The target is a GYD domain-containing protein from candidate-phyla bacteria; the sequence used may be just one domain of it.

Target sequence: MIFVSTLEIIPGNTDKALELVKKVVPPEDIKILHFLQMFGKPDFYLIFEAPNEEKAMDFILEFSPFLESSTQLGVPVEEL

The site spans helical residues such as Lys16, Leu20, Asp58 and Glu62, loop residues such as Ile10, Pro65 and Phe66, and Glu68 on a strand. The binder is an antibody Fv.

Starting design: VH: QVQLQQSGPELVRPGASVKMSCKASGYRSKHFVMHWVKQRPGQALEWIGMIVSLRGFETLNQKFRGKATLNVDKSSNTAYMQLSSLTSEDSAVYYCARQENNIFYWGQGTTLTVSS VL: DIQMTQSPASLSASVGETVTITCRASENIGKYLTWYQQKQGKSPQLLVYNADNLAEGVPSRFSGSGSGTQFSLKINSLQPEDFGGYFCQHRYSLPQTFGGGTKLEVK

In silico complex, binder last:
Amino acid sequence: MIFVSTLEIIPGNTDKALELVKKVVPPEDIKILHFLQMFGKPDFYLIFEAPNEEKAMDFILEFSPFLESSTQLGVPVEEL
Amino acid sequence: QVQLQQSGPELVRPGASVKMSCKASGYRSKHFVMHWVKQRPGQALEWIGMIVSLRGFETLNQKFRGKATLNVDKSSNTAYMQLSSLTSEDSAVYYCARQENNIFYWGQGTTLTVSS
Amino acid sequence: DIQMTQSPASLSASVGETVTITCRASENIGKYLTWYQQKQGKSPQLLVYNADNLAEGVPSRFSGSGSGTQFSLKINSLQPEDFGGYFCQHRYSLPQTFGGGTKLEVK
């Protein structure tokens, strides 16, 4: 399953947020497809594969100290 | 539901070290963010720091650098805090708190008494 | 460090009264303020997160408001179980810091 997360730095935590983002290593059941720092908002887009919604949210929890997240399930258009 | 169980009270002498534990149950994931907080009577609570279970990413309050060390054991969903070079100023109740987005689940506290 | 100045330090009130507790941040912290209740000898309990979001299971007589540097916790129609300690915390930057607390006592 493919998930799209938006990540926004909690102001005042920029250095720690960037450190966390740069050091992220996904668990074996998570595959990062794209991780983009944006020129604007949101601060990052993270596109990844996970087995289910529960595993996707568990991975995203690791960002919660310094970033606020919103995560949605996606399906590739060619699979419609 | 998430429940946090902290290790029992400690009575130690000045200059010693102590290691406290915080075990989570009722969780769905072995990935967690754990905070540690100090509470002394008549004083505001102090944030000691936190640890992100993925790769053990530790962030400490500068006031506690050299005093506190945070660790995790992902296989047992247990977080640890070690306090070193203990003084009477370290006598307090210590809480662990698990963060899930904007929600915090708190342990029952561990009382540390450093007696001279 | 961002200082959280909480007032009043103590407050006496009767059941059925409405009370307001305030926190002031020394810097703009946006909405990143949390309110807790802590009864003597107990762990903190979450009341309000992000300034004005009521935590699940918290009675609707509790409400939070404010942004920037000025925040309030309001308790409408006090109940016997509402007496105890209250404090705020910011998570805007490091280190996270707490207000000095307010002791709410029965008059």
């Amino acid at each position: 399953m493919i998930f799209v997360s938006t990540l926004e730095i909690i102001p005042g935590n920029t250095d720690k947020a960037l450190e966390l983002v740069k050091k992220v290593v996904p668990p074996e059941d998570i595959k990062i497809l794209h991780f983009l720092q944006m020129f604007g908002k949101p601060d990052f887009y993270l596109i990844f594969e996970a087995p289910n919604e529960e595993k996707a949210m568990d991975f995203i929890l690791e960002f919660s100290p310094f970033l606020e997240s919103s995560t949605q399930l996606g399906v590739p258009v060619e699979e419609l | 539901q998430v429940q946090l169980q902290q290790s029992g009270p400690e009575l130690v002498r000045p200059g010693a070290s102590v290691k406290m534990s915080c075990k989570a149950s009722g969780y769905r994931s072995k990935h967690f963010v754990m905070h540690w907080v100090k509470q002394r009577p008549g004083q505001a609570l102090e944030w000691i720091g936190m640890i992100v279970s993925l790769r053990g990413f530790e962030t400490l309050n500068q006031k506690f650098r050299g005093k506190a060390t945070l660790n995790v054991d992902k296989s047992s969903n247990t977080a640890y805090m070690q306090l070193s070079s203990l003084t009477s100023e370290d006598s307090a109740v210590y809480y662990c708190a698990r963060q899930e987005n904007n929600i915090f689940y708190w342990g029952q506290g561990t009382t540390l008494t450093v007696s001279s | 460090d961002i200082q959280m100045t909480q007032s009043p330090a103590s407050l006496s009130a009767s059941v059925g009264e409405t009370v307001t507790i305030t926190c002031r941040a020394s810097e703009n912290i946006g909405k990143y303020l949390t309110w807790y209740q802590q009864k003597q000898g107990k762990s903190p309990q979450l009341l309000v997160y992000n300034a004005d979001n009521l935590a699940e299971g918290v009675p609707s007589r509790f409400s939070g408001s404010g942004s920037g540097t000025q925040f309030s916790l309001k308790i409408n129609s006090l109940q016997p179980e509402d007496f105890g300690g209250y404090f705020c915390q910011h998570r805007y930057s490091l280190p996270q810091t707490f207000g000095g607390g307010t002791k709410l006592e029965v008059k």

Binder residues are marked VH or VL and numbered sequentially along each chain; unmarked residues belong to the target. Each variant is compared with the parent, the best design so far. Every structure and binding outcome here is computed, not measured.

## Variant 1

Problem: VL Gln96, in CDR-L3, makes no steady target contact. In the model, does VL p.Gln96Trp tighten or loosen the complex?

Solution: It loosens the modelled complex, and no reliable pose emerges. The bulky indole may crowd neighbouring loops.

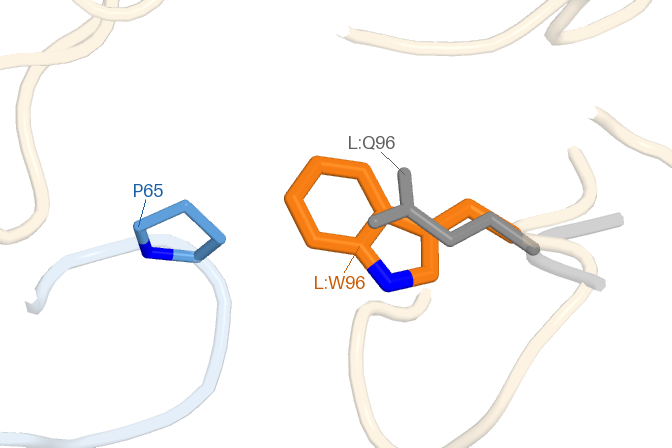
VL p.Gln96Trp near Pro65, with the old side chain gray, the new orange and target residues blue. Here and below, any dashes link polar atoms that lie close in one sampled model; the text counts only contacts that most of the models share.

## Variant 2

Problem: VL Tyr92, in CDR-L3, packs against Pro11, and its backbone hydrogen-bonds to Asn13. Would VL p.Tyr92Phe bind better or worse?

Solution: Worse; predicted binding drops and the pose is uncertain. Only a hydroxyl is removed, so the parent's contacts do not explain this.

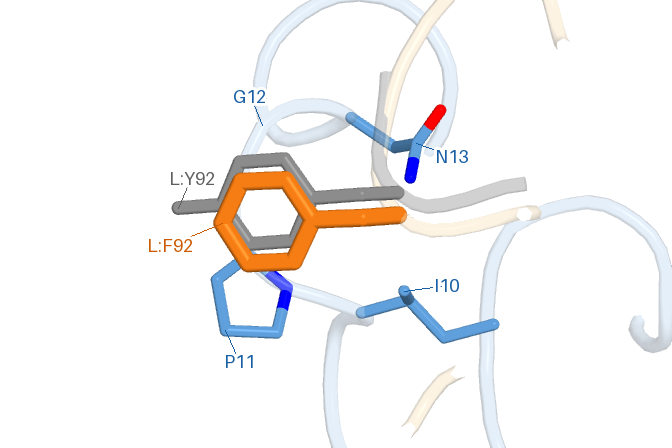
VL p.Tyr92Phe with Ile10, Pro11, Gly12 and Asn13.

## Variant 3

Problem: VH Ser29 (CDR-H1) hydrogen-bonds to Asp58, while VH Leu54 (CDR-H2) meets Glu62 through packing and a backbone hydrogen bond. Does VH p.Ser29Arg with VH p.Leu54Lys bind more tightly or more loosely?

Solution: More loosely, by prediction, with no dependable pose. Long cations may fit poorly despite the nearby acids, though either mutation could be responsible.

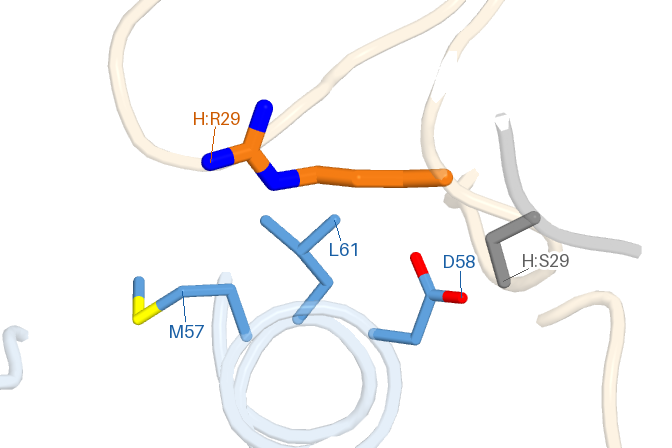
VH p.Ser29Arg with Met57, Asp58 and Leu61.

## Variant 4

Problem: VH Arg28 (CDR-H1) forms a salt bridge with Glu54, VH Gly56 (CDR-H2) has no steady contact, and VH Glu100 (CDR-H3) rests on Leu61. Is the combination of VH p.Arg28Gly, VH p.Gly56Asp and VH p.Glu100Ile predicted to bind more strongly?

Solution: Yes, it appears stronger, and becomes the parent. VH Gly28 only grazes Glu54 and Asp58, VH Ile100 grazes Leu61, and VH Asp56 makes no steady contact. The salt bridge from VL Arg91 to Glu68 also goes, as does packing of VH Thr59 on Lys16 and VL Tyr32 on Pro11. These losses do not explain the gain, but both salt bridges seem dispensable.

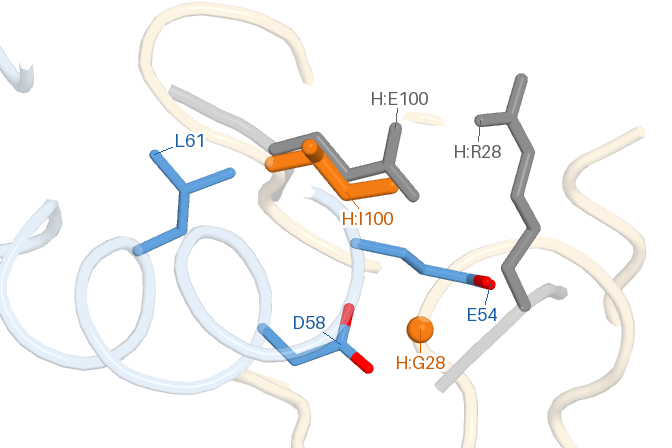
VH p.Arg28Gly and VH p.Glu100Ile with Glu54, Asp58 and Leu61.

## Variant 5

Problem: VH Val33, in CDR-H1, sits against Glu62 and Pro65. Does VH p.Val33Arg compromise binding?

Solution: Yes, predicted binding is severely compromised, and the model cannot place the binder confidently. Arginine is probably too long and polar for this close packing.

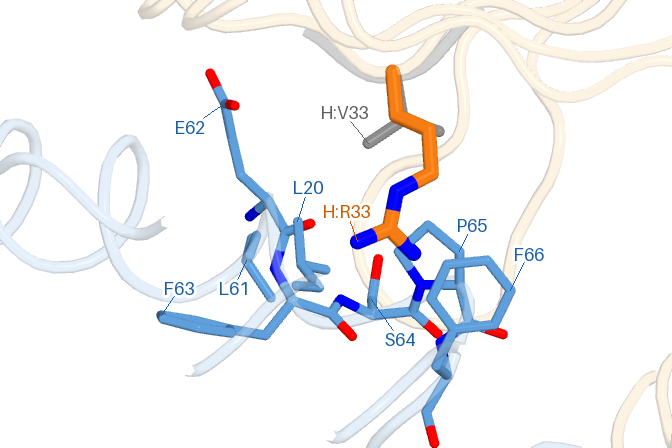
VH p.Val33Arg laid onto the parent's pose, near Glu62, Pro65 and Phe66.

## Variant 6

Problem: VH His31 (CDR-H1) and VH Leu54 both touch Pro27 and hydrogen-bond to Glu62, the leucine through its backbone. VL Tyr32 (CDR-L1) packs against Ile10 and Glu68 and hydrogen-bonds to the latter. Do VH p.His31Lys, VH p.Leu54Tyr and VL p.Tyr32Phe together tighten or loosen the modelled complex?

Solution: They loosen it greatly, leaving no trustworthy pose. Crowding near Glu62 or loss of the tyrosine hydroxyl could each contribute.

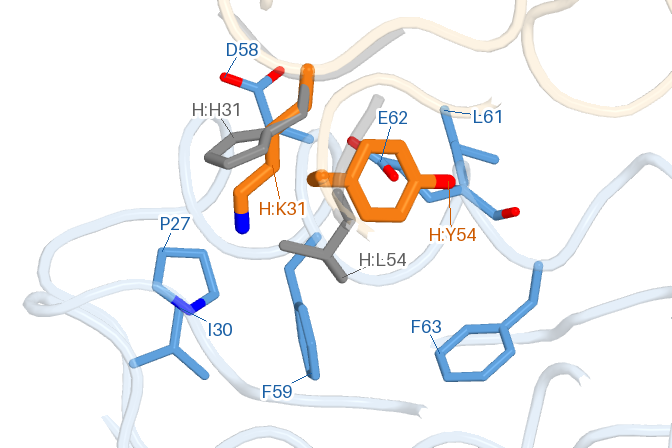
VH p.Leu54Tyr and VH p.His31Lys laid onto the parent's pose, near Pro27 and Glu62.

## Variant 7

Problem: VL Tyr32 contacts Ile10 and Glu68, and VL Leu94 (CDR-L3) lies against Phe66. Would VL p.Tyr32Lys with VL p.Leu94Ile bind better or worse?

Solution: Much worse in the prediction, with an unresolved pose. Lysine could pair with Glu68 but lacks a ring for Ile10, making it the likelier culprit.

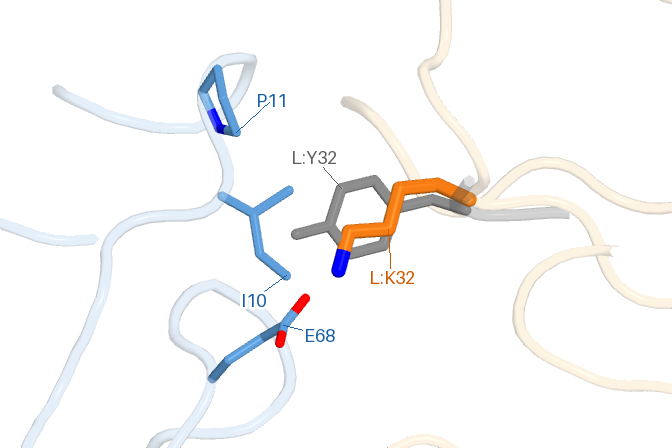
VL p.Tyr32Lys laid onto the parent's pose, with Ile10, Pro11 and Glu68.

## Variant 8

Problem: VH Phe57, in CDR-H2, packs against Lys16, Glu19, Leu20 and Phe66. Does VH p.Phe57Arg bind more tightly or more loosely?

Solution: Far more loosely, the model predicts, and placement is unreliable. Despite Glu19, this patch probably wants a hydrophobic ring against Leu20 and Phe66.

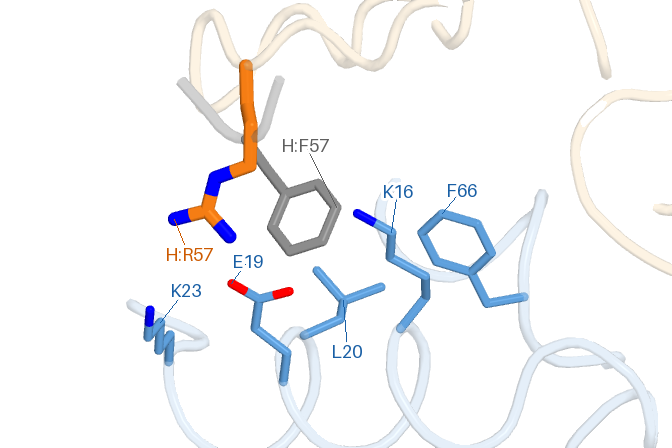
VH p.Phe57Arg with Lys16, Glu19, Leu20, Lys23 and Phe66.

## Variant 9

Problem: VL Tyr32 spans Ile10 and Glu68. Is VL p.Tyr32Val predicted to bind more strongly?

Solution: No, it appears far weaker, without a credible pose. This lone mutation shows that the tyrosine matters, probably because valine has neither its reach nor its hydroxyl.

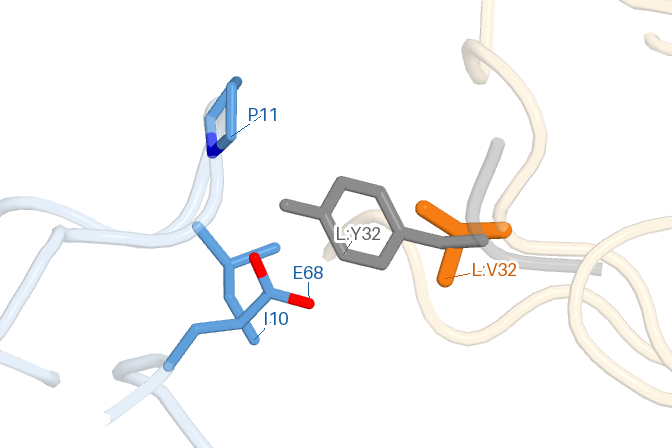
VL p.Tyr32Val with Ile10, Pro11 and Glu68.

## Variant 10

Problem: VL Tyr32 touches Ile10 and Glu68, and VL Leu94 touches Phe66. Does VL p.Tyr32Gly with VL p.Leu94Asp compromise binding?

Solution: Yes, heavily in the model, which finds no convincing pose. Glycine removes the side chain and aspartate brings charge to a hydrophobic contact; either might suffice.

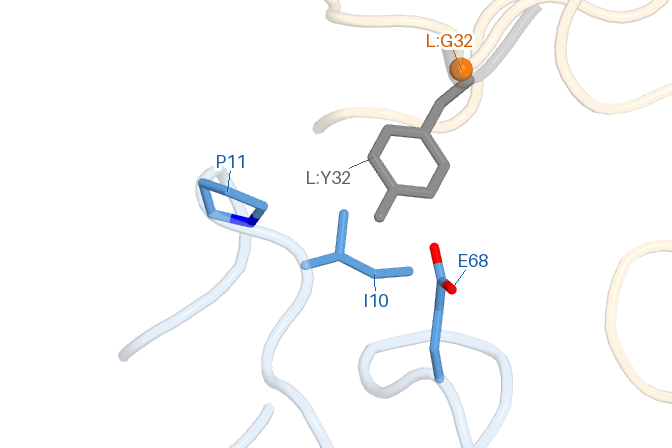
VL p.Tyr32Gly laid onto the parent's pose, with Ile10, Pro11 and Glu68.

## Variant 11

Problem: VH Phe57 covers the Leu20 and Phe66 patch, VH Ile100 brushes Leu61, and VL Arg91 (CDR-L3) brushes Ile10, Asn13 and Ser64. Do VH p.Phe57Leu, VH p.Ile100Val and VL p.Arg91Gln together tighten or loosen the modelled complex?

Solution: They loosen it sharply, and the pose is in doubt. Losing the well-packed ring is the likeliest cause, though it is not isolated here.

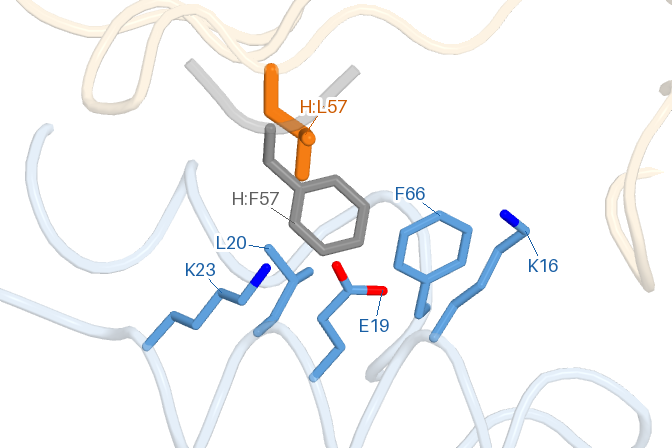
VH p.Phe57Leu with Lys16, Glu19, Leu20, Lys23 and Phe66.

## Variant 12

Problem: VH His31 packs against Pro27 and Glu62 and hydrogen-bonds to the latter. Would VH p.His31Ser bind better or worse?

Solution: Better; predicted binding improves, and this becomes the parent. VH Ser31 keeps only the Glu62 packing, and VH Arg55 stops packing against Lys23. A smaller side chain may let the loop settle, though the contacts alone do not explain the gain.

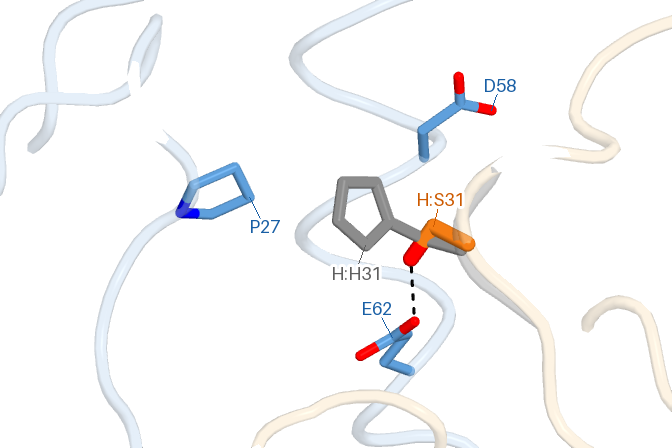
VH p.His31Ser with Pro27, Asp58 and Glu62.

## Variant 13

Problem: VH Ser31 rests on Glu62, and the backbones of VH Phe32 (CDR-H1) and VH Leu54 hydrogen-bond to it; the leucine also packs against Val24 and Glu62. Does the combination of VH p.Ser31Thr, VH p.Phe32Asn and VH p.Leu54Ile bind more tightly or more loosely?

Solution: Far more loosely, by prediction. VH Ile54 keeps the leucine's contacts, but VH Thr31 loses steady contact, VH Asn32 merely grazes Glu62, and VH Gln99 loses its hydrogen bond to the Ser64 backbone. This suggests a disturbed CDR-H1.

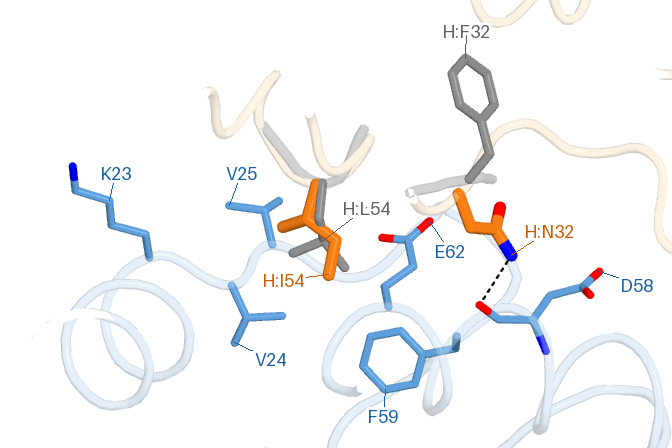
VH p.Leu54Ile and VH p.Phe32Asn near Val24 and Glu62.

## Variant 14

Problem: VH Arg55 (CDR-H2) skims Lys23 and Val25, and VL Leu94 packs against Phe66. Is VH p.Arg55Ser with VL p.Leu94Ile predicted to bind more strongly?

Solution: Yes, it appears stronger, and both mutations carry forward. VH Ser55 skims Leu20, Lys23 and Glu62, and VL Ile94 retains Phe66. VH Leu54 trades Val24 for Pro27, and VH Thr59 gains Phe66. Removing a positive charge near Lys23 may help, though neither mutation is isolated. The isoleucine's success here further implicates the lysine in variant 7.

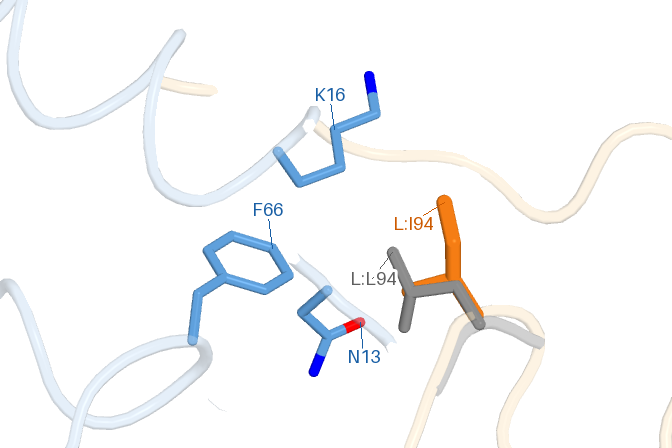
VL p.Leu94Ile with Asn13, Lys16 and Phe66.

## Variant 15

Problem: VH Asn101 (CDR-H3) rests on Leu61, and VL Asp52 (CDR-L2) has no steady contact. Does VH p.Asn101Asp with VL p.Asp52Asn compromise binding?

Solution: It doesn't; predicted binding strengthens, making this the parent. VH Asp101 still meets Leu61 and VL Asn52 stays out of steady contact, so the contacts offer no explanation.

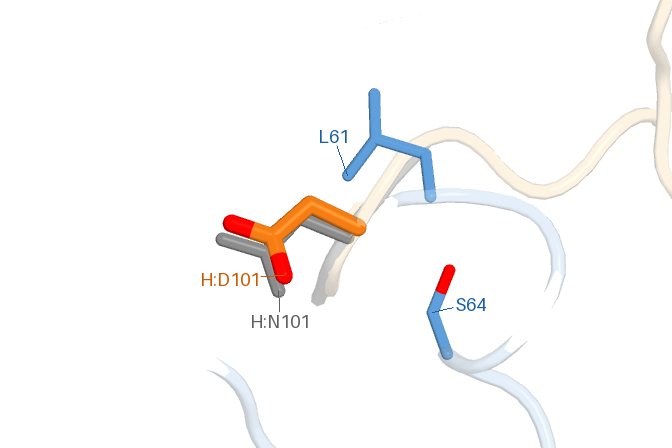
VH p.Asn101Asp with Leu61 and Ser64.

## Variant 16

Problem: VH Phe57 packs against Lys16, Glu19, Leu20, Lys23 and Phe66, and VH Thr59 (CDR-H2) against Lys16. Do VH p.Phe57Asn and VH p.Thr59Leu together tighten or loosen the modelled complex?

Solution: They loosen it greatly. VH Asn57 has no steady contact, and VH Ser29 stops packing against Asp58. VH Leu59 reaches Lys16 and Phe66, but apparently cannot make up for the ring.

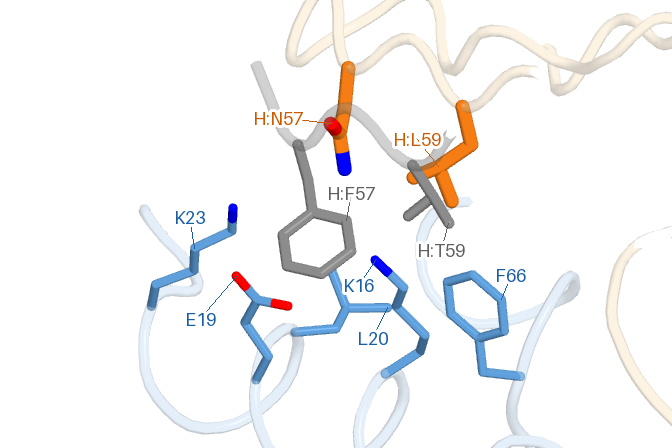
VH p.Phe57Asn and VH p.Thr59Leu with Lys16, Glu19, Leu20, Lys23 and Phe66.

## Variant 17

Problem: VH Val52, in CDR-H2, packs against Leu20 and Glu62. Would VH p.Val52Ile bind better or worse?

Solution: Neither; predicted binding is about the same, and the parent stays. VH Ile52 and VH Gln99 both gain contact with Pro65, so the extra carbon seems to fit without benefit.

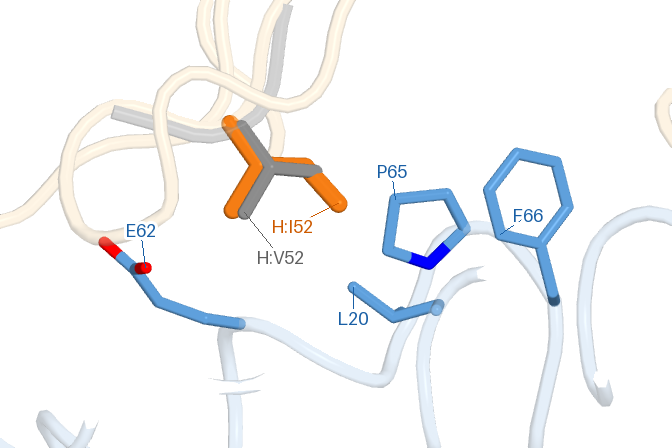
VH p.Val52Ile with Leu20, Glu62, Pro65 and Phe66.

## What the target wants

The best design is variant 15, which also carries the mutations of variants 4, 12 and 14. It has a confidently modelled interface and is predicted to bind far better than the start.

Final design: VH: QVQLQQSGPELVRPGASVKMSCKASGYGSKSFVMHWVKQRPGQALEWIGMIVSLSDFETLNQKFRGKATLNVDKSSNTAYMQLSSLTSEDSAVYYCARQIDNIFYWGQGTTLTVSS VL: DIQMTQSPASLSASVGETVTITCRASENIGKYLTWYQQKQGKSPQLLVYNANNLAEGVPSRFSGSGSGTQFSLKINSLQPEDFGGYFCQHRYSIPQTFGGGTKLEVK

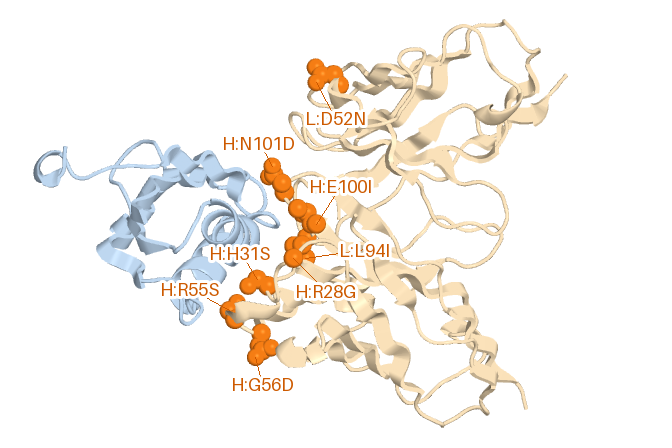
The final complex, target pale blue and binder pale orange, with side chains that differ from the start as orange spheres.

The predictions favor two aromatic anchors: VH Phe57 against Leu20, Phe66 and their neighbours, and VL Tyr32 packing against Ile10 while hydrogen-bonding to Glu68. Every variant replacing either fares far worse. They also favor keeping VL Tyr92 beside Pro11, and compact hydrophobic side chains at VH 33, VH 52 and VL 94, facing Pro65, Leu20 and Phe66 respectively.

Glu62 is held by VH Ser53 and the backbones of VH Phe32 and VH Leu54, with serine preferred to histidine at VH 31. Hydrogen bonds from VH Ser29 to Asp58 and VH Gln99 to Ser64 persist, as does the salt bridge from VL Lys31 to Glu68.

The predictions disfavor tryptophan at VL 96 and long cations at close-packed positions: although the site is rich in acids, every variant introducing arginine or lysine loses ground.